# Changes to a nanobody against a Novosphingobium DUF1330 protein

The target is a DUF1330 domain-containing protein from Novosphingobium.

Target sequence: MASYVLSMMNKHDLAKYGEYMAQGFVSLEGLPFEVVVGENLETLEGTAPGSSVVLMKFPDKDAAMKWYRSEAYQKAIPIRHQAAETIFAVHFTDDQ

Starting nanobody, numbered sequentially along the chain: EVQLVESGGGLVQAGGSLRLSCVASGITVSKNTLAWYRQPPGNERDWVATIYRDFIAYADSVKGRFTVSRDNAKNTLYLQMNSLEPEDTATYYCWDAKKDIWGQGTLVTVSS

In silico complex, binder last:
């Protein structure tokens, strides 16, 4: 089953976000993943609490958690918190 | 051993264009996370852009004017700089994020 990590955030320091992106990509080097980034969201219903969305796809939960809990990614998380307000970050699987 | 060598800097008039090159060895530009930074005279280094595979992000101050690209056969990263302004005057550096390795830099001077 594929695993997904979905996050939503409000960026307030784009230069610092660039630092986070670089370290985030370093943490992903050599790992199998797909990513979709949404900016400038258009609200269709309800209220969107953030302005940026990132959806990552991994082959399975072990791959997603190996990445998320890696030393490399964990060091990047404080940089993301300096650059953006994280609304949520959640993991889910493509279950029936 | 990772080495990064920038070139292409020089003096250019405001409104002009310039293309910088970063020739890499010891890493593969198509597989590694690379970035451009710049250091204006008397100031700290500023982030310009980051590239990893198909993903490229730019600082707001250069978005729409600067473009990052690469030539995988030459293992070279490029920075195309258009509509240059005096504020773009800086030494430009290529950076390998994983090894924390910097090139020696190439100076860009934009005159009024």
């Amino acid at each position: 089953m594929a695993s997904y990590v979905l996050s939503m955030m409000n960026k307030h320091d784009l230069a610092k976000y660039g630092e986070y992106m670089a370290q985030g990509f370093v943490s992903l080097e050599g790992l199998p993943f797909e990513v979709v980034v949404g900016e400038n969201l258009e609200t269709l219903e309800g209220t969107a609490p953030g302005s940026s969305v990132v959806l990552m796809k991994f082959p399975d939960k072990d791959a997603a958690m190996k990445w998320y809990r890696s030393e490399a990614y964990q060091k990047a998380i404080p940089i993301r918190h300096q650059a953006a307000e994280t609304i949520f970050a959640v993991h889910f699987t493509d279950d029936q | 051993e990772v080495q990064l060598v920038e070139s292409g800097g020089g003096l250019v008039q405001a409104g002009g264009s310039l293309r910088l090159s970063c020739v890499a060895s010891g890493i593969t530009v198509s597989k590694n996370t690379l970035a451009w930074y710049r250091q204006p005279p008397g100031n700290e280094r500023d982030w310009v852009a980051t590239i990893y595979r198909d993903f490229i992000a730019y600082a707001d101050s250069v978005k729409g004017r600067f473009t990052v690209s690469r030539d995988n056969a030459k293992n070279t990263l490029y920075l195309q700089m258009n509509s240059l302004e005096p504020e773009d005057t800086a030494t430009y550096y290529c950076w390998d994020a994983k090894k924390d390795i910097w090139g020696q830099g190439t100076l860009v001077t934009v005159s009024s």

The structures and binding outcomes described here are all computed, not measured.

## T50→V, Y52→N and A97→Q

With T50→V, Y52→N and A97→Q, the design is predicted to bind much more weakly. In the starting nanobody, CDR2's T50 touches target A22, Y52 lies against target F25, E29 and F33, and CDR3's A97 grazes target A22, Q23 and V26. The variant has no reliable docking, so the loss can't be traced to one change.

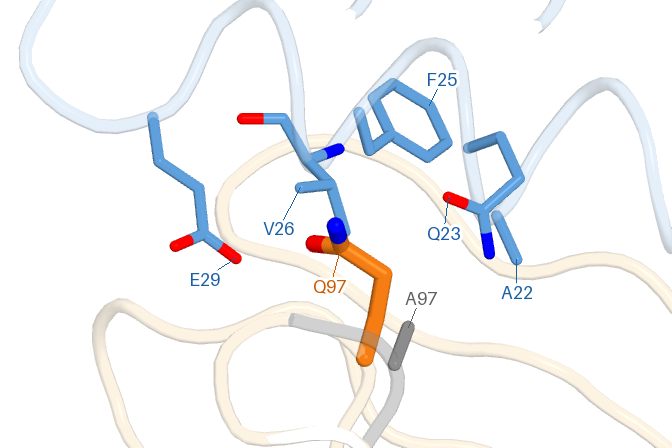
A97→Q overlaid on the earlier pose near target A22, Q23 and V26, with the old side chain gray, the new one orange and target residues blue. Each close-up shows one of several predicted models, with close polar atoms joined by dashes; the text counts only contacts that most of the models share.

## T33→I

The calculation strongly disfavors T33→I. Binder T33, in CDR1, sits against A22, F25 and V26 on a target helix and hydrogen-bonds to target E29 through both backbone and side chain. Isoleucine removes the hydroxyl and adds bulk, either of which could explain why no dependable complex emerges.

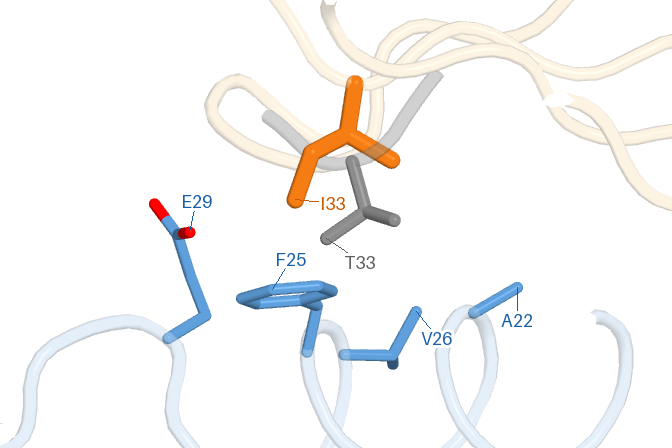
T33→I beside target A22, F25, V26 and E29.

## N32→R, T33→I and F55→L

Combining N32→R, T33→I and F55→L also gives far weaker predicted binding. Binder N32 only brushes target E29, while F55 in CDR2 meets the hydrophobic target residues F25, F33 and V35. The pose becomes uncertain, but T33→I does that alone, so we learn little about the other two changes.

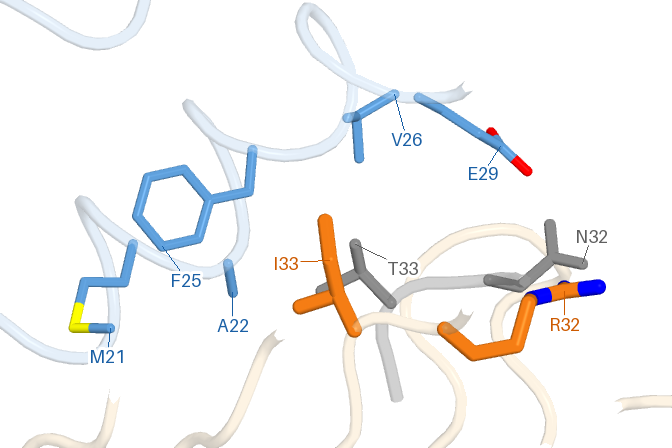
T33→I and N32→R near target F25, V26 and E29.

## A97→Q

By itself, A97→Q is heavily disfavored. The binder's alanine makes little contact, yet glutamine leaves the model unable to place the nanobody. Perhaps there is no room for a longer side chain beside target A22, Q23 and V26.

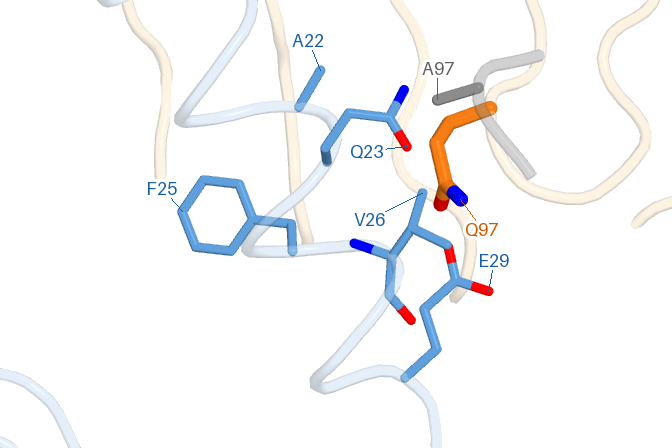
A97→Q laid onto the earlier pose near target A22, Q23 and V26.

## T33→A, Y52→L and R53→F

Predicted binding falls sharply with T33→A, Y52→L and R53→F. These alter three binder residues that touch the target between A22 and F33, including R53, which rests against F33. Without a trustworthy pose, their effects can't be separated.

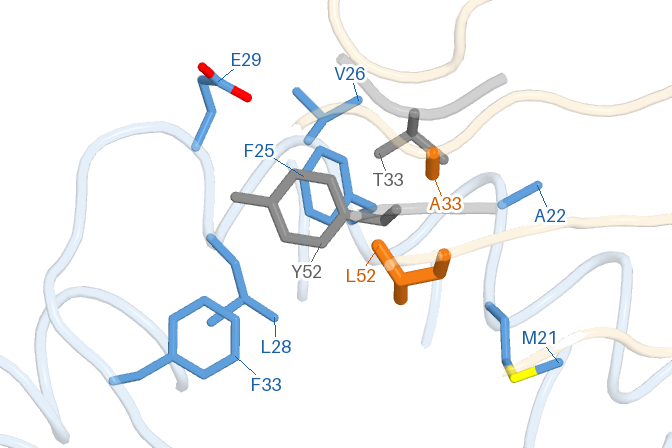
Y52→L and T33→A near target F25, E29 and F33.

## Y52→I

Y52→I is predicted to bind much more weakly, with no settled pose. A side chain that branches close to the backbone may be poorly shaped to replace tyrosine against target F25, E29 and F33.

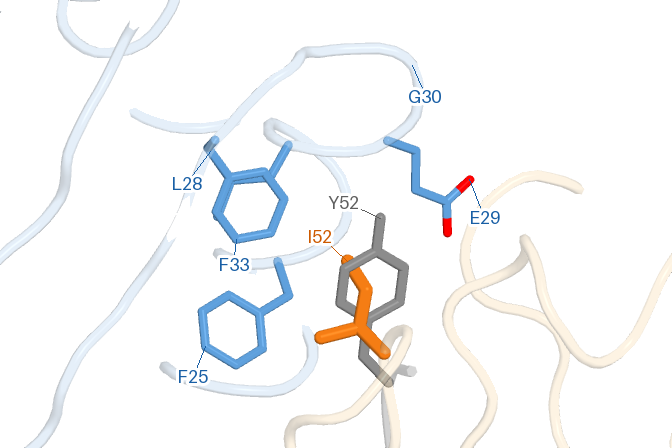
Y52→I near target F25, E29 and F33.

## Y52→E

The calculation strongly disfavors Y52→E as well, and the docking is again unreliable. Glutamate would put a negative charge beside two target phenylalanines and the target's own E29, a likely mismatch.

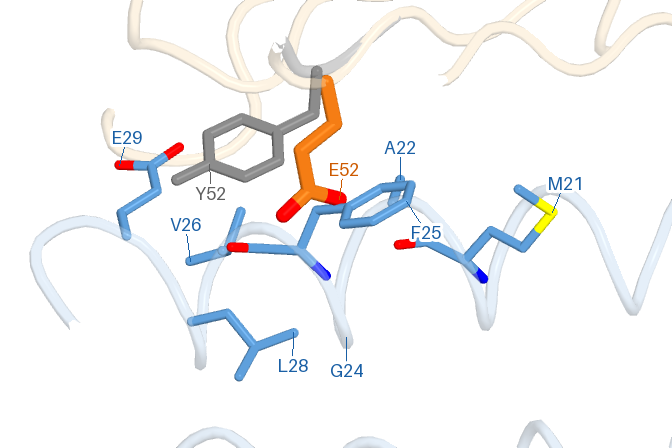
Y52→E laid onto the earlier pose near target F25, L28 and E29.

## T33→V

T33→V leaves predicted binding about the same, so the starting nanobody remains the running best. Valine keeps the contacts with target A22, F25 and V26 but loses both hydrogen bonds to E29. Elsewhere, binder W47 reaches target M21, and binder A97 gains contact with target A22 and a backbone hydrogen bond to Q23, which may compensate. Since valine is about threonine's size, isoleucine's problem is more likely bulk than the missing hydroxyl.

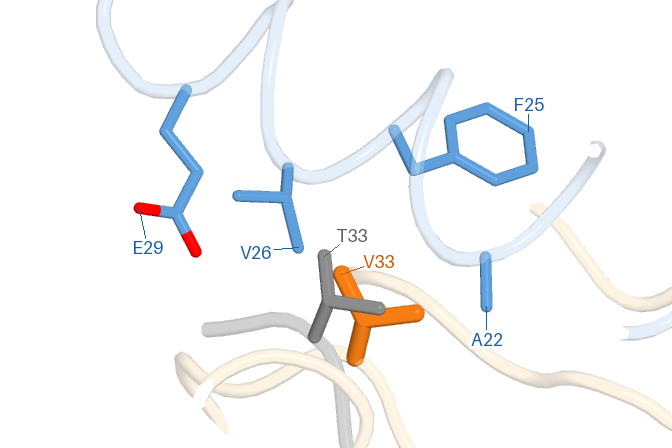
T33→V beside target A22, F25, V26 and E29.

## A97→Y

With A97→Y, predicted binding is far weaker and no convincing complex forms. Like the glutamine result, this suggests the binder needs something small facing target A22, Q23 and V26.

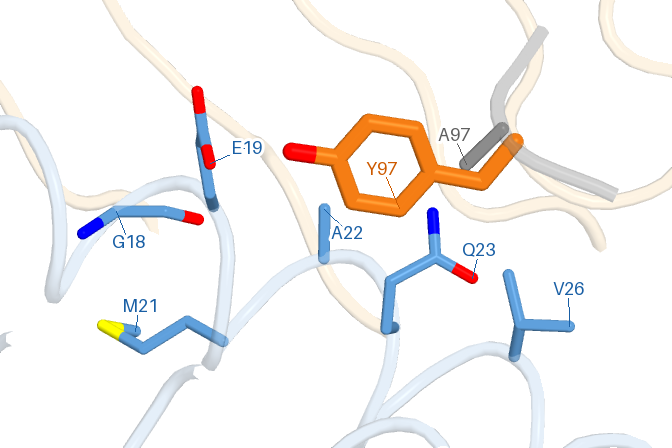
A97→Y laid onto the earlier pose near target A22, Q23 and V26.

## F55→Y

F55→Y is predicted to bind more tightly and becomes the running best. The ring keeps its contacts with target F25, F33 and V35, now with a hydroxyl available for hydrogen bonding. Binder W47 and A97 gain the same contacts seen with T33→V, so those gains alone probably don't explain the improvement.

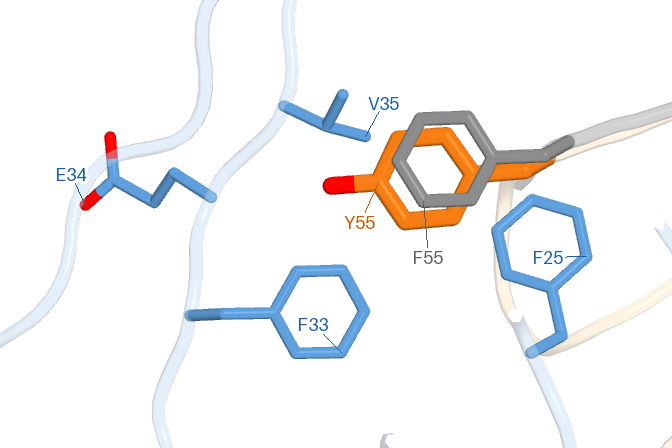
F55→Y near target F25, F33 and V35.

## N32→V

Added to the running best, N32→V is favored by the calculation and carried forward. Both asparagine and valine merely skim target E29, and binder K98 loses its salt bridge to that residue. The contacts don't explain this gain.

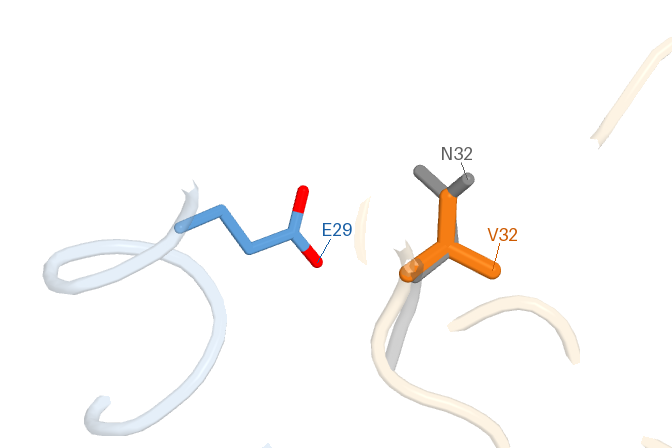
N32→V near target E29.

## Y55→L

Y55→L tightens predicted binding again, making a new running best. Leucine gives up a hydrogen bond from the tyrosine to the backbone of target V35 but still touches F25, F33 and V35. Nonpolar contact may matter more here than that bond.

The rest of the interface shifts too. Binder T33 gains target V26, binder W47 gains target Y17, and binder D60 trades contact with target L14 for a salt bridge to K11. Binder T33 and T50 both lose target A22.

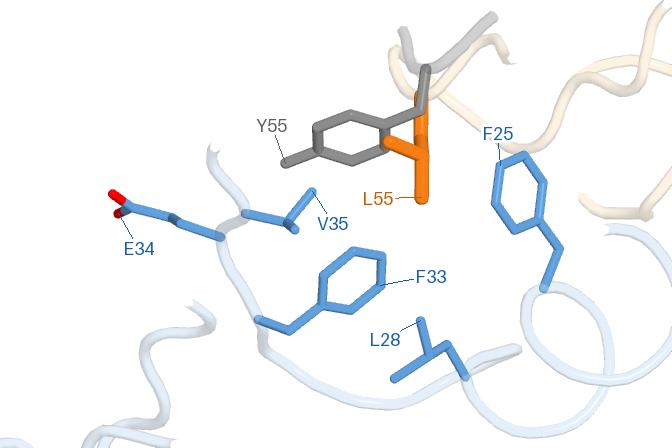
Y55→L near target F25, F33 and V35.

## L55→M, A97→I and K98→H

Together, L55→M, A97→I and K98→H are strongly disfavored, and the pose can't be trusted. In the running best's model, binder K98 touches target V26 and again pairs with E29, a salt bridge that mostly neutral histidine would struggle to keep. Enlarging binder A97 is also suspect, though no change is isolated.

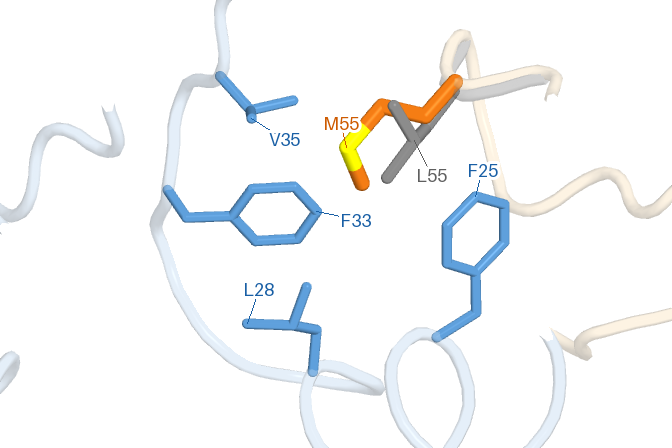
L55→M laid onto the earlier pose near target F25, F33 and V35.

## I51→D

I51→D is predicted to bind much more weakly. Either residue makes only marginal contact with target F25, and binder D60 regains target L14, so the contacts offer no explanation. This isoleucine usually faces the nanobody's core, where a charge could unsettle CDR2.

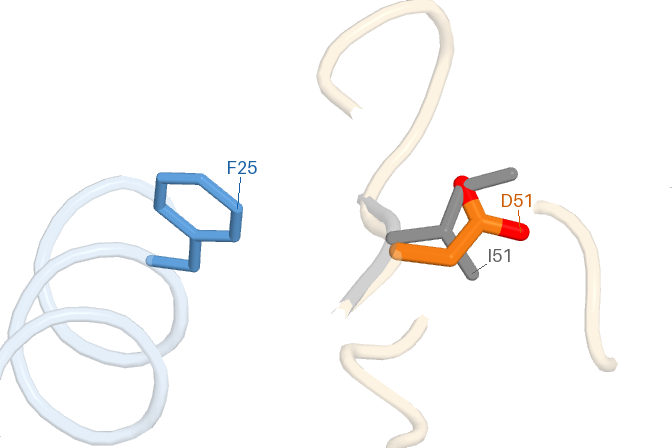
I51→D near target F25.

## L55→R

Predicted binding drops steeply with L55→R. Arginine touches target F25 and V35 and hydrogen-bonds to the V35 backbone, but loses F33. Binder T33 and T50 regain target A22, while the binder's W47 and D60 lose the target's Y17 and K11, respectively. A charged group seems a poor substitute on this hydrophobic patch.

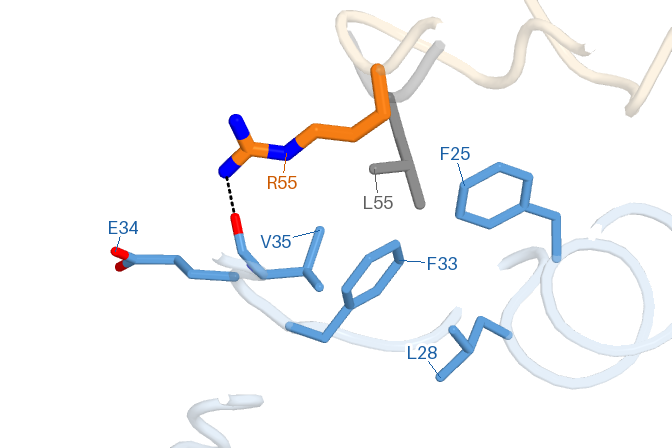
L55→R near target F25, F33 and V35.

## K31→Y, T50→I and L55→R

K31→Y, T50→I and L55→R together make little difference to predicted binding, and the running best stands. Binder R55 again misses target F33, so the other two changes apparently offset its cost. Binder I50 is the likelier contributor: it adds target G18 and A22 to threonine's M21 and F25, whereas position 31 still only grazes target E29. Binder W47 also moves from target Y17 to L14 and A15, and the salt bridges to target K11 and E29 disappear.

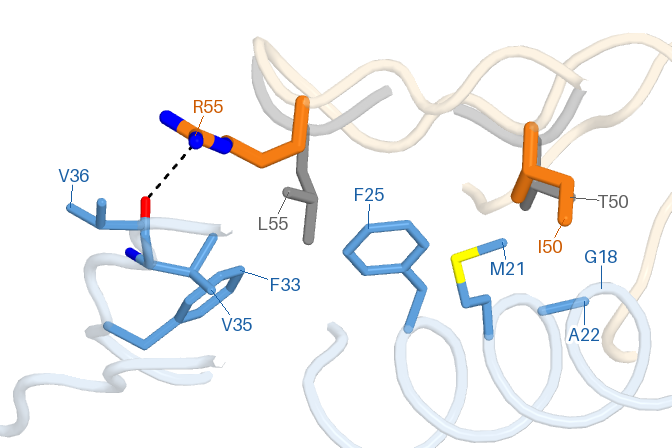
L55→R and T50→I near target G18, M21, A22, F25 and V35.

## K31→I, Y52→L and L55→W

The design with K31→I, Y52→L and L55→W is predicted to bind more tightly, and all three changes join the running best. Tryptophan keeps target F25, F33 and V35 and extends to L28, V37 and V54. Binder L52 retains tyrosine's contacts with target F25, L28, E29 and F33, losing a hydrogen bond to the G30 backbone, while binder I31 stays peripheral.

Binder R53 gains a hydrogen bond to the backbone of target L31, binder D60 regains target L14, and binder K98 loses its salt bridge. Tryptophan's broader coverage is a plausible cause of the gain, but it isn't tested alone.

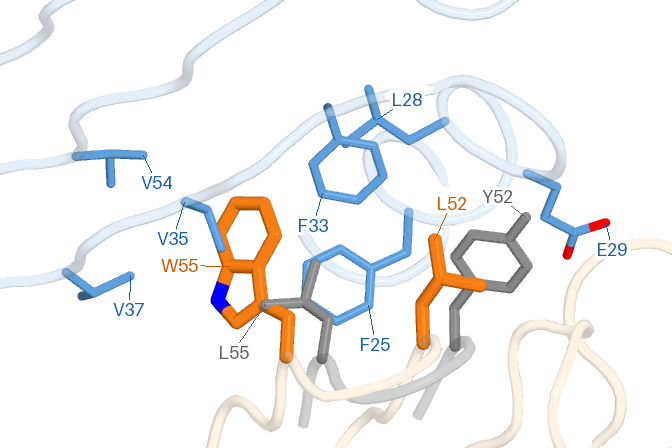
L55→W and Y52→L near target F25, L28, F33, V35, V37 and V54.

## I31→L, I51→P and L52→F

The calculation strongly disfavors I31→L, I51→P and L52→F, finding no credible pose. Binder positions 31 and 51 hardly reach the target, but proline could distort the strand leading into CDR2, and phenylalanine might crowd target F25 and F33. Neither idea is tested separately.

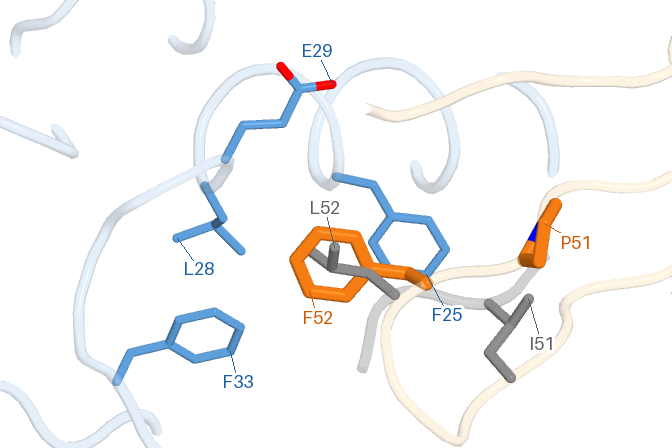
L52→F and I51→P near target F25, L28, E29 and F33.

## The resulting design

The overall best carries K31→I, N32→V, Y52→L and F55→W relative to the start. It is predicted to bind much more tightly than the starting nanobody, with a confidently modelled interface.

Final sequence: EVQLVESGGGLVQAGGSLRLSCVASGITVSIVTLAWYRQPPGNERDWVATILRDWIAYADSVKGRFTVSRDNAKNTLYLQMNSLEPEDTATYYCWDAKKDIWGQGTLVTVSS

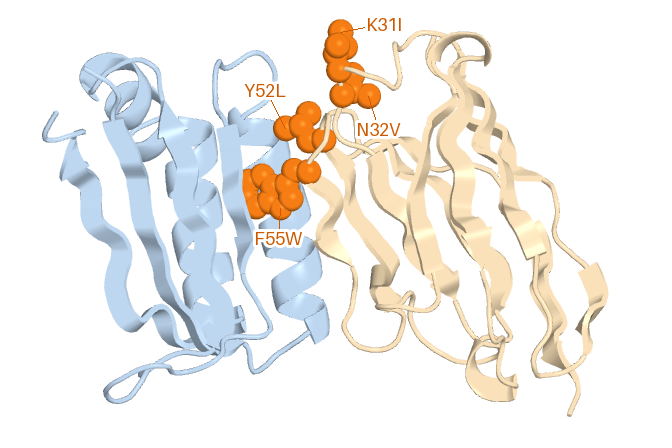
The final complex, with the target pale blue, the binder pale orange and side chains that differ from the start as orange spheres.

## What this target wants

The predictions favor hydrophobic coverage of target F25, L28, F33 and V35. Binder position 55 reaches furthest as tryptophan, with leucine beside it at 52 and R53 hydrogen-bonding to the target backbone at L31 and F33. Binder W47, T50, A57 and W95 cover the target helix from Y17 to F25.

Against that helix, the calculation favors small residues: threonine or valine at binder position 33, and alanine at 97. It disfavors enlarging either, as well as aspartate at 51, isoleucine or glutamate at 52, and arginine alone at 55. The salt bridge from binder K98 to target E29 appears dispensable, so close nonpolar fit looks like the better guide to predicted binding.